The target is bacterial 50S ribosomal protein L7/L12, with the sequence: MGEKSTPATATEDKKFDVILDNYGSNKINVIKEIRSILGLGLKEAKSFVESTPKMIKSSISSIEAEEIKSKFNSLGAGVSIK

The starting antibody Fv, numbered sequentially along its heavy (HC) and light (LC) chains, is: VH: EVKLEESGGGLVQPGGSMKLSCVASGFNFNNGNMNWVRQSPEKGLEWVAEIMYTLFEPVTYYAESVKGRFTISSDKSKRSVYLQMNNLRAEDTGIYFCSLHYYNLLYWGQGTLVTVSS VL: QAVVTQESALTTSPGETVTLTCRSSTGAVNGDLSPNWVQEKPDHLFTGLIGGTSNRVPGVPARFSGSLIGDKAALTITGAQTDDEAIYFCALSSLEGFVFGGGTKLTVL

Predicted complex (target, then binder):
């Protein structure tokens, strides 16, 4: 019979998307972090940040998503995890 | 309850080297941007260097006046940030503060005096 | 290469409301620049007061408030006390850390 053995392994391959909702009150430090996490040049990172809301990462673990959210929140930015 | 304590200042001759330390507690070290800021009568408050924790490797930034001579570094396990100062000049004289930028707020240490004099 | 400009000195009296301002040479001070206010008392005792425009550092008395007024950041002390006599610095974010103003000496007579 088919092997439905996959189950539980629902270990949780849950995937999350992380969205920069706004850069808040410290746009410069948000640009710096975006440059680092996305490997962008300054111009591209500035454009990214000015185009919020915008997806930072997609299809990542809950732990990684929360780390990203925590870091951007510490810079004063708004972040959503979906 | 953020606490920042600098140490390592003193008298040094021009051309010499010195390493400052800052022990930091009371906050999530990964979410803080640590800075060195110095004060002198001639220039007032002057930002010197920043170590910014990212999700991968820390990123460092330097004031133009110290690039190539100063190195900021950290040791998370000791909750410490360092400033290695090489090729010191008279104009580097001042009180050096460890400063934390954390959730848009600035926290300050007590400062350590660096005197560069013949 | 921004220049941050503050009043060099202001005088007030106990109980009065006084407002200090902070201006950037590169344009309007707004949420992009993350204004911070810092108090210096003798001997070189620095205390953060306000960051992110209006957020108080924990433990800072409520008489200290931050705002934006036009193109400037503002620190308002409502009901000044003699213990508020100090030098107040404005710090603005930059791509390489912070740019500090020259400080405002506040005298409370």
């Amino acid at each position: 019979m088919g092997e439905k053995s996959t189950p539980a392994t629902a270990t949780e391959d849950k995937k999350f998307d992380v969205i920069l909702d706004n850069y808040g009150s410290n746009k410069i430090n948000v640009i710096k972090e975006i440059r680092s996490i996305l490997g962008l040049g300054l111009k591209e990172a500035k454009s990214f940040v000015e185009s919020t809301p915008k997806m930072i990462k997609s299809s990542i673990s809950s732990i990684e998503a929360e780390e990203i959210k925590s870091k951007f929140n510490s810079l004063g930015a708004g972040v959503s995890i979906k | 309850e953020v606490k920042l304590e600098e140490s390592g200042g003193g008298l040094v001759q021009p051309g010499g080297s010195m390493k400052l330390s800052c022990v930091a507690s009371g906050f999530n070290f990964n979410n803080g941007n640590m800075n060195w800021v110095r004060q002198s009568p001639e220039k007032g408050l002057e930002w010197v260097a920043e170590i910014m924790y990212t999700l991968f490797e820390p990123v460092t930034y330097y004031a133009e006046s110290v690039k190539g001579r100063f190195t900021i570094s950290s040791d998370k396990s000791k909750r410490s940030v360092y400033l290695q100062m090489n090729n010191l000049r008279a104009e580097d004289t001042g009180i050096y503060f460890c400063s934390l930028h954390y959730y848009n707020l600035l926290y300050w240490g007590q400062g350590t005096l660096v005197t560069v004099s013949s | 290469q921004a220049v941050v400009t503050q009043e060099s000195a202001l005088t007030t009296s106990p109980g009065e409301t006084v407002t200090l301002t902070c201006r950037s040479s590169t344009g309007a001070v707004n949420g992009d620049l993350s204004p911070n206010w810092v108090q210096e008392k003798p001997d070189h005792l620095f205390t953060g007061l306000i960051g992110g425009t209006s957020n108080r550092v924990p433990g800072v008395p409520a008489r200290f408030s931050g705002s934006l007024i036009g193109d400037k950041a503002a620190l308002t002390i409502t009901g000044a006390q003699t213990d508020d006599e100090a030098i107040y610095f404005c710090a603005l974010s930059s791509l390489e850390g912070f740019v500090f103003g020259g400080g405002t000496k506040l005298t409370v007579l």

All structures and effects on binding described here are computed predictions, not laboratory measurements.

## Design 1

HC Asn31Gln, HC Tyr102Asp and LC Ser34Tyr are combined. Asn31 hydrogen-bonds to target Ser70 and Ser74, Tyr102 grazes target Ser74, and Ser34 rests against target Asn26. Predicted affinity sinks below that of the starting design. No reliable binding geometry emerges, so the cause cannot be traced.

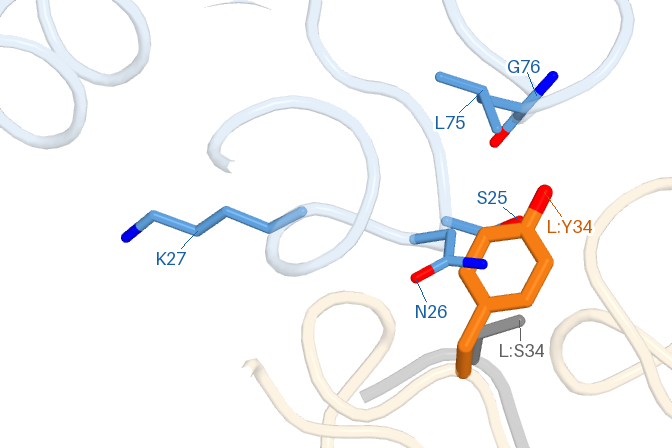
LC Ser34Tyr overlaid on the earlier pose near target Asn26, with the old side chain gray, the new one orange and target residues blue. Here and below, any dashes link polar atoms that lie close in one sampled model; a bond that most other predictions lack is treated as absent in the text.

## Design 2

The swaps are HC Leu55Val, LC Gly31Arg and LC Leu95Thr. Leu55 contacts target Glu67 and Ile68, Gly31 skims target Ser25 and Asn26, and Leu95 meets target Lys32 and Leu42. With these in place, the target is predicted to be engaged about as well as before. Val55 packs against target Ile37 and Ile68, Arg31 stays peripheral, and Thr95 loses its hold. Gains and losses may cancel.

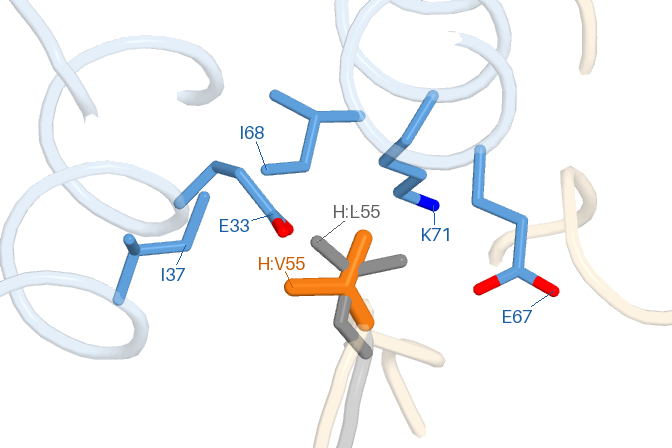
HC Leu55Val beside target Ile37, Glu67 and Ile68.

## Design 3

HC Tyr103Gln, in CDR-H3, removes a ring lying against target Asn73 and Ser74. The predicted call is better, making this the running best. Gln103 has no stable contact, and neighbouring hydrogen bonds to target Asn26 and Asn29 disappear. Elsewhere, HC Phe56 reaches target Ile37 and LC Asp32 forms a salt bridge with target Lys46. The benefit may therefore be indirect, through a resettled interface.

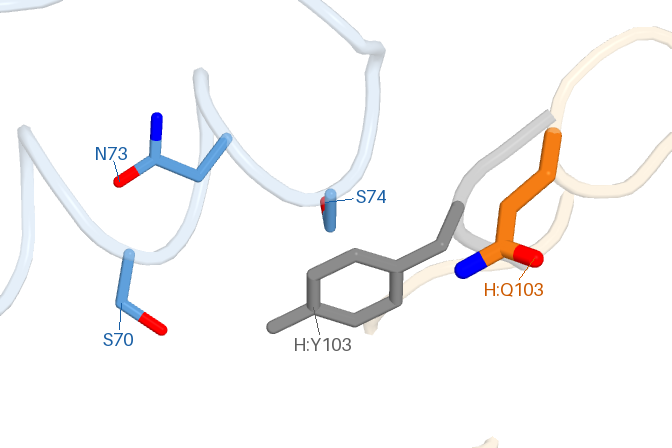
HC Tyr103Gln beside target Asn73 and Ser74.

## Design 4

HC Thr54Ser and HC Leu55Val accompany LC Val57Ala. Thr54 hydrogen-bonds to target Ser36, Leu55 now sits among target Ile37, Glu67, Ile68 and Lys71, and Val57 has no lasting contact. The modelled interaction loses much strength against the running best. Ser54 adds a bond to target Glu33, Val55 packs less widely, and Ala57 remains out of contact. These modest changes hardly explain so large a drop.

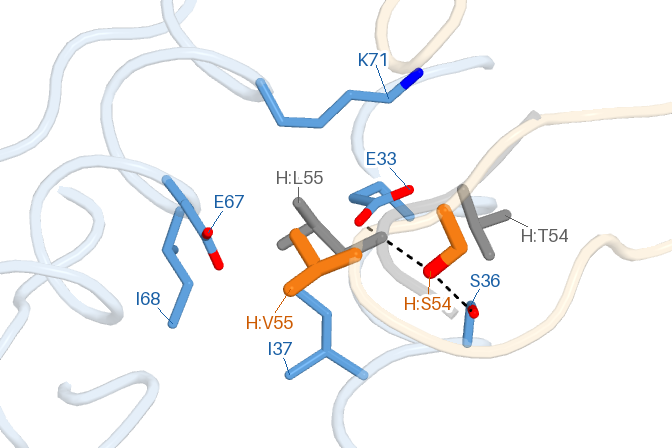
HC Thr54Ser and Leu55Val near target Glu33, Ser36 and Ile68.

## Design 5

The swaps are HC Asn31Ser, HC Asn33Tyr and LC Asp32Gly. Asn31 brushes target Lys71 and Ser74, Asn33 hydrogen-bonds to target Asn29, and Asp32 pairs with target Lys27 and Lys46. When they are applied, binding is expected to weaken sharply. The complex cannot be placed confidently. Losing the carboxylate between two lysines is one plausible, unisolated cause.

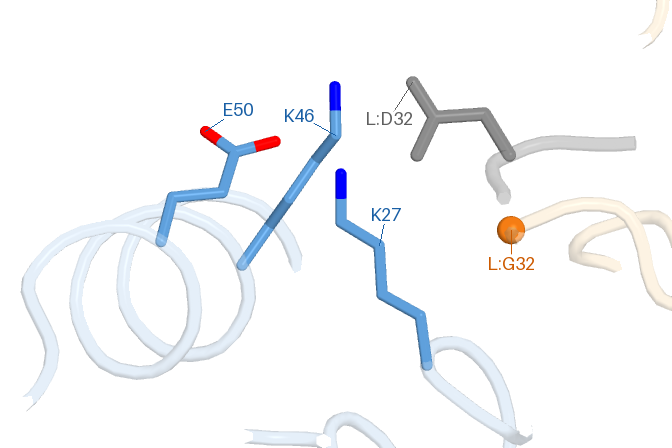
LC Asp32Gly overlaid on the earlier pose near target Lys27, Lys46 and Glu50.

## Design 6

HC Asn31Leu, Tyr53His and Leu55Val are combined. Asn31 lies lightly against target Ser74, the Tyr53 backbone bonds to target Lys71, and Leu55 packs around target Ile68. Predicted affinity falls below the running best. Leu31 gains packing and His53 keeps the backbone bond, but Val55 leaves target Glu67 and Lys71. Hydrogen bonds to target Ser25 and Asn29 also vanish, perhaps outweighing the gains.

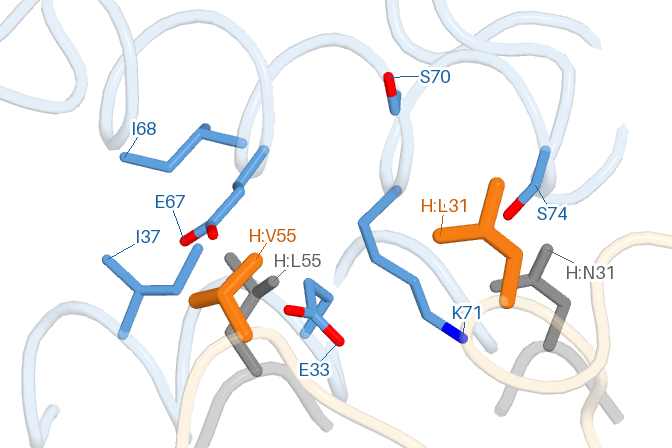
HC Asn31Leu and Leu55Val near target Ile68, Lys71 and Ser74.

## Design 7

HC Asn31Ser joins HC Leu55Ala and Phe56Leu. Asn31 grazes target Ser74, while Leu55 and Phe56 both cover target Ile37. With these swaps, modelled engagement is far worse than for the running best. Ser31 stays marginal and Leu56 retains target Ile37, but Ala55 no longer reaches target Glu67 or Lys71. Shrinking adjacent CDR-H2 side chains together may leave this hydrophobic patch underfilled.

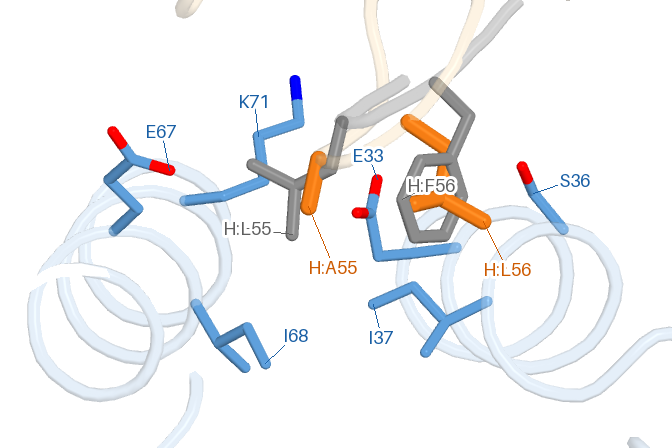
HC Leu55Ala and Phe56Leu near target Ile37 and Ile68.

## Design 8

The reversion HC Gln103Tyr comes with LC Ser93Glu and Ser94Gly. Gln103 has no stable contact, and both CDR-L3 serines skim target Ile28. Here the computed call is worse. Tyr103 regains its original contacts, Glu93 hydrogen-bonds to target Asn29, and LC Leu95 slips off target Ile31. The result fits the earlier preference for Gln103, although the LC swaps may contribute.

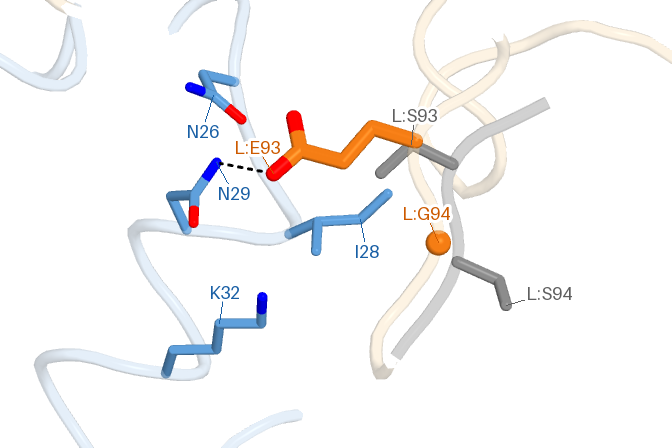
LC Ser93Glu and Ser94Gly near target Ile28 and Asn29.

## Design 9

LC Gly31Trp replaces a CDR-L1 glycine at the edge of target Lys27 and Ile28. The predicted interaction loses strength against the running best. The indole only brushes target Ser25, while neighbouring LC Asp32 loses its salt bridge to target Lys46. The added bulk may disturb the loop while burying little surface.

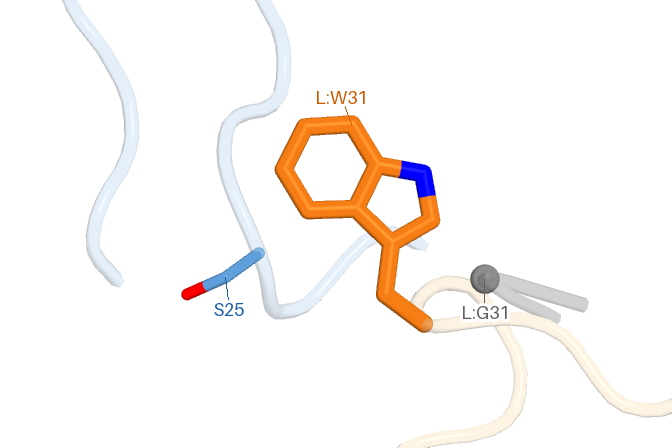
LC Gly31Trp near target Ser25, with the old binder overlaid on the new pose.

## Design 10

HC Met52Phe alters a residue resting on target Asn29, Lys32 and Glu33. When it is applied, predicted binding persists essentially unchanged. The ring trades target Glu33 for Leu75, suggesting that either hydrophobic side chain can cover this surface. Methionine is retained.

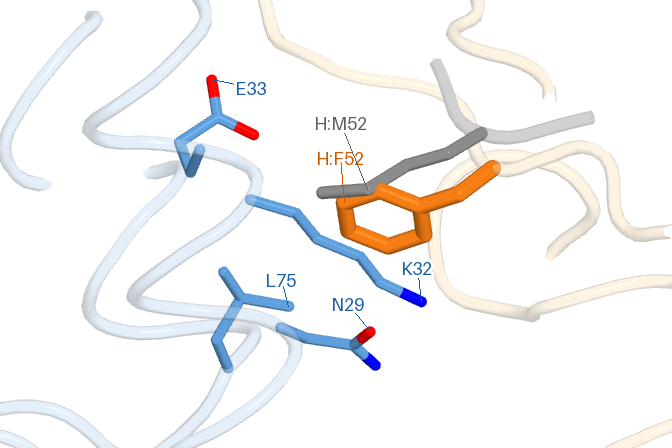
HC Met52Phe among target Asn29, Lys32, Glu33 and Leu75.

## Design 11

The swaps are HC Leu55Val, Phe56Tyr and His101Gln. Leu55 and Phe56 share target Ile37, while His101 has no steady partner. Predicted affinity rises above the running best, and all three carry forward. Val55 keeps target Ile68 and Lys71. Tyr56 still covers target Ile37, and its hydroxyl allows hydrogen bonds to target Lys57 and Glu64, while Gln101 bonds to target Asn29. These polar additions plausibly help, though neither is tested alone.

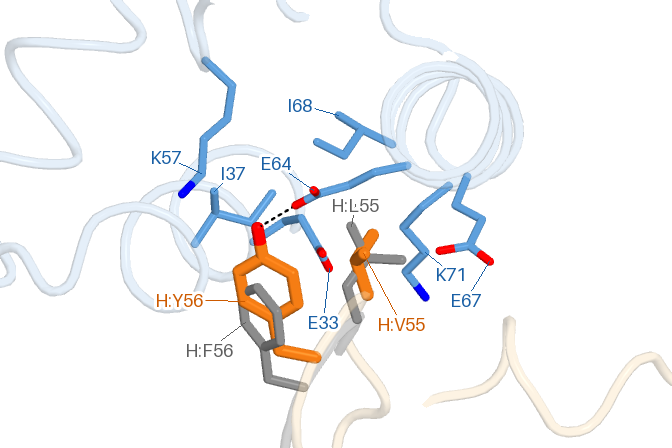
HC Leu55Val and Phe56Tyr near target Ile37, Lys57, Glu64 and Ile68.

## Design 12

HC Asn31Leu alone replaces a CDR-H1 amide that now hydrogen-bonds to target Ser74. With leucine in place, the target is predicted to be engaged worse than by the running best. Packing survives but the hydrogen bond does not, suggesting that this site needs a polar partner.

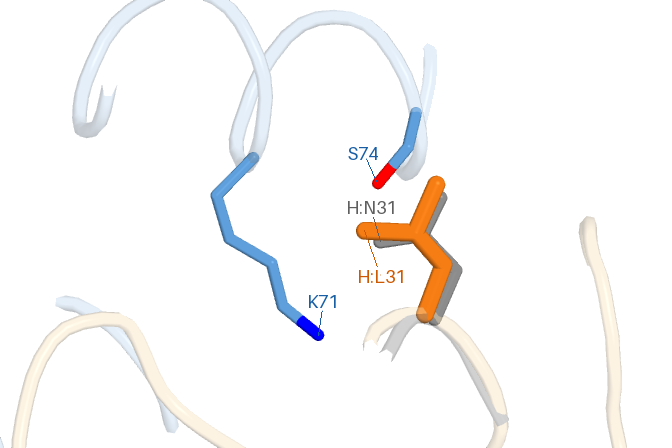
HC Asn31Leu beside target Lys71 and Ser74.

## Design 13

HC Thr54Ser joins LC Ser34Thr and Leu95Tyr. Thr54 bonds to target Ser36, Ser34 grazes target Ile28, and Leu95 packs against target Ile28, Ile31 and Leu42. The predicted call is no real difference, so the running best stands. Thr34 and Tyr95 keep their predecessors' partners. Ser54 adds a bond to target Glu33, possibly offset by HC Gln101 losing target Asn29.

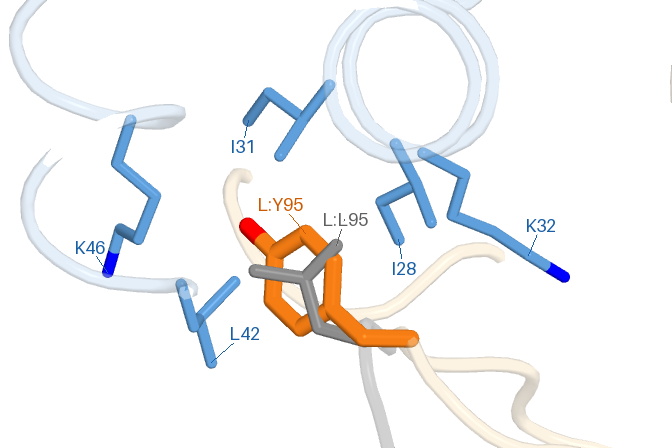
LC Leu95Tyr against target Ile28, Ile31 and Leu42.

## Design 14

HC Tyr53His and Thr54Ser accompany LC Asn55Lys. The Tyr53 backbone bonds to target Lys71, Thr54 bonds to target Ser36, and Asn55 has no lasting contact. The modelled interaction gains strength, and this becomes the running best. His53 preserves the backbone bond, Ser54 bridges target Glu33 and Ser36, and Lys55 stays out of contact. HC Asn31 gains bonds to target Ser70, Lys71 and Ser74. Better seating along this helix may explain the gain, but no single swap can be credited.

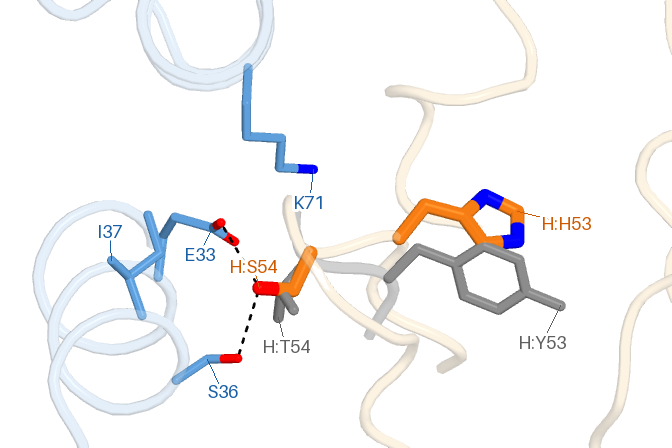
HC Tyr53His and Thr54Ser near target Glu33, Ser36 and Lys71.

## Design 15

The swaps are HC Glu50Asp, HC Tyr56Trp and LC Leu95Phe. Glu50 forms a salt bridge with target Lys32, Tyr56 bonds to target Glu64, and Leu95 contacts target Ile28 and Leu42. When they are applied, binding is expected to weaken greatly. Phe95 packs more widely, but the shorter Asp50 loses the salt bridge, and Trp56 keeps only target Ile37. The lost polar pairings are likely contributors.

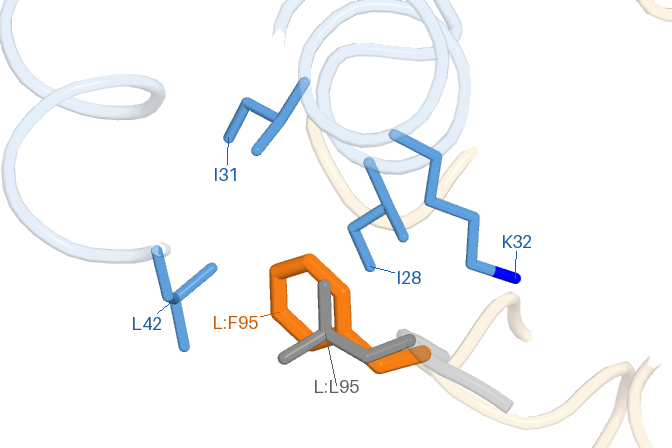
LC Leu95Phe among target Ile28, Ile31, Lys32 and Leu42.

## Design 16

LC Gly52Lys, Ser93Ile and Ser94Asp are combined. Gly52 skims target Ser25, Ser93 now hydrogen-bonds to target Asn26, and Ser94 grazes target Ile28 and Lys32. Predicted affinity sinks far below the running best. Neither new charge finds a partner, and Ile93 cannot keep the hydrogen bond. HC Asn31 and Ser54 also lose bonds, hinting at a wider disturbance.

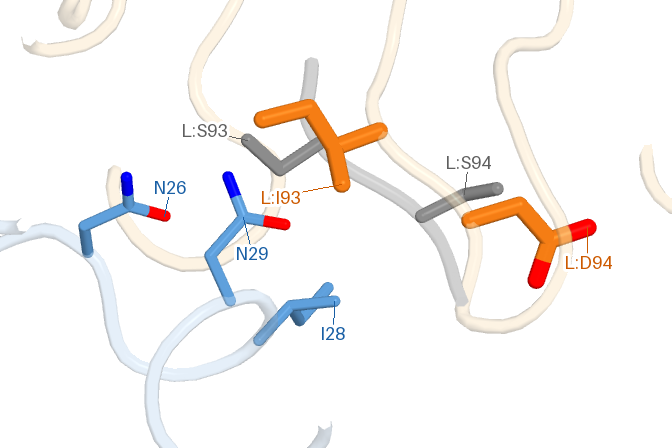
LC Ser93Ile and Ser94Asp near target Asn26 and Ile28.

## Design 17

HC Asn31Leu and Gln101Asp join LC Ser34Ile. Asn31 bonds to target Ser70, Lys71 and Ser74, Gln101 bonds to target Asn29, and Ser34 touches target Asn26. With these in place, modelled engagement is worse than for the running best. Asp101 keeps its bond and Ile34 adds target Ile28, but Leu31 loses the bonds to both serines, consistent with Design 12.

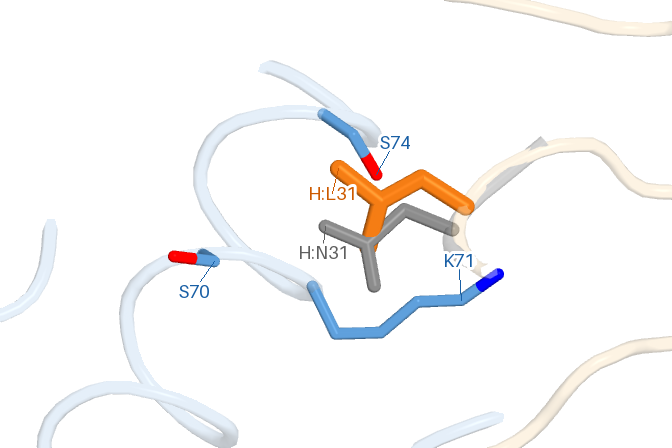
HC Asn31Leu beside target Ser70, Lys71 and Ser74.

## Final design and target preferences

Design 14 is the overall best, with far better predicted binding than the start and a confidently modelled interface. It carries HC Tyr53His, Thr54Ser, Leu55Val, Phe56Tyr, His101Gln and Tyr103Gln, plus LC Asn55Lys: VH: EVKLEESGGGLVQPGGSMKLSCVASGFNFNNGNMNWVRQSPEKGLEWVAEIMHSVYEPVTYYAESVKGRFTISSDKSKRSVYLQMNNLRAEDTGIYFCSLQYQNLLYWGQGTLVTVSS VL: QAVVTQESALTTSPGETVTLTCRSSTGAVNGDLSPNWVQEKPDHLFTGLIGGTSKRVPGVPARFSGSLIGDKAALTITGAQTDDEAIYFCALSSLEGFVFGGGTKLTVL

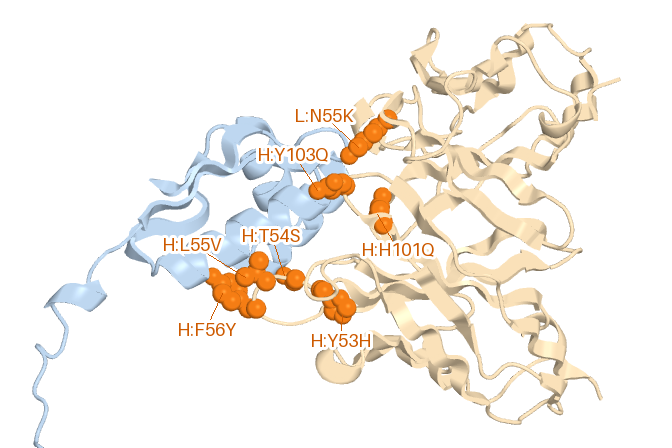
The final complex, with the target pale blue, the binder pale orange and side chains differing from the start as orange spheres.

The predictions favor hydrophobic patches flanked by well-matched polar groups. Target Ile37 and Ile68 suit valine or leucine at HC 55, beside HC Tyr56, whose hydroxyl reaches target Glu64. Target Ile28 and Leu42 accept leucine or tyrosine at LC 95, and HC 52 tolerates methionine or phenylalanine over target Lys32.

The favored polar partners are HC Asn31 for target Ser70 and Ser74, HC Ser54 for target Glu33 and Ser36, HC Gln101 for target Asn29, and LC Ser93 for target Asn26. Carboxylates at HC Glu50 and LC Asp32 meet target Lys32 and Lys27, respectively.

Single swaps argue against leucine at HC 31, tyrosine at HC 103 and tryptophan at LC 31. Combined swaps, less conclusively, disfavor shortening HC Glu50, removing LC Asp32, shrinking HC 55 and 56 together, and adding unpaired charges.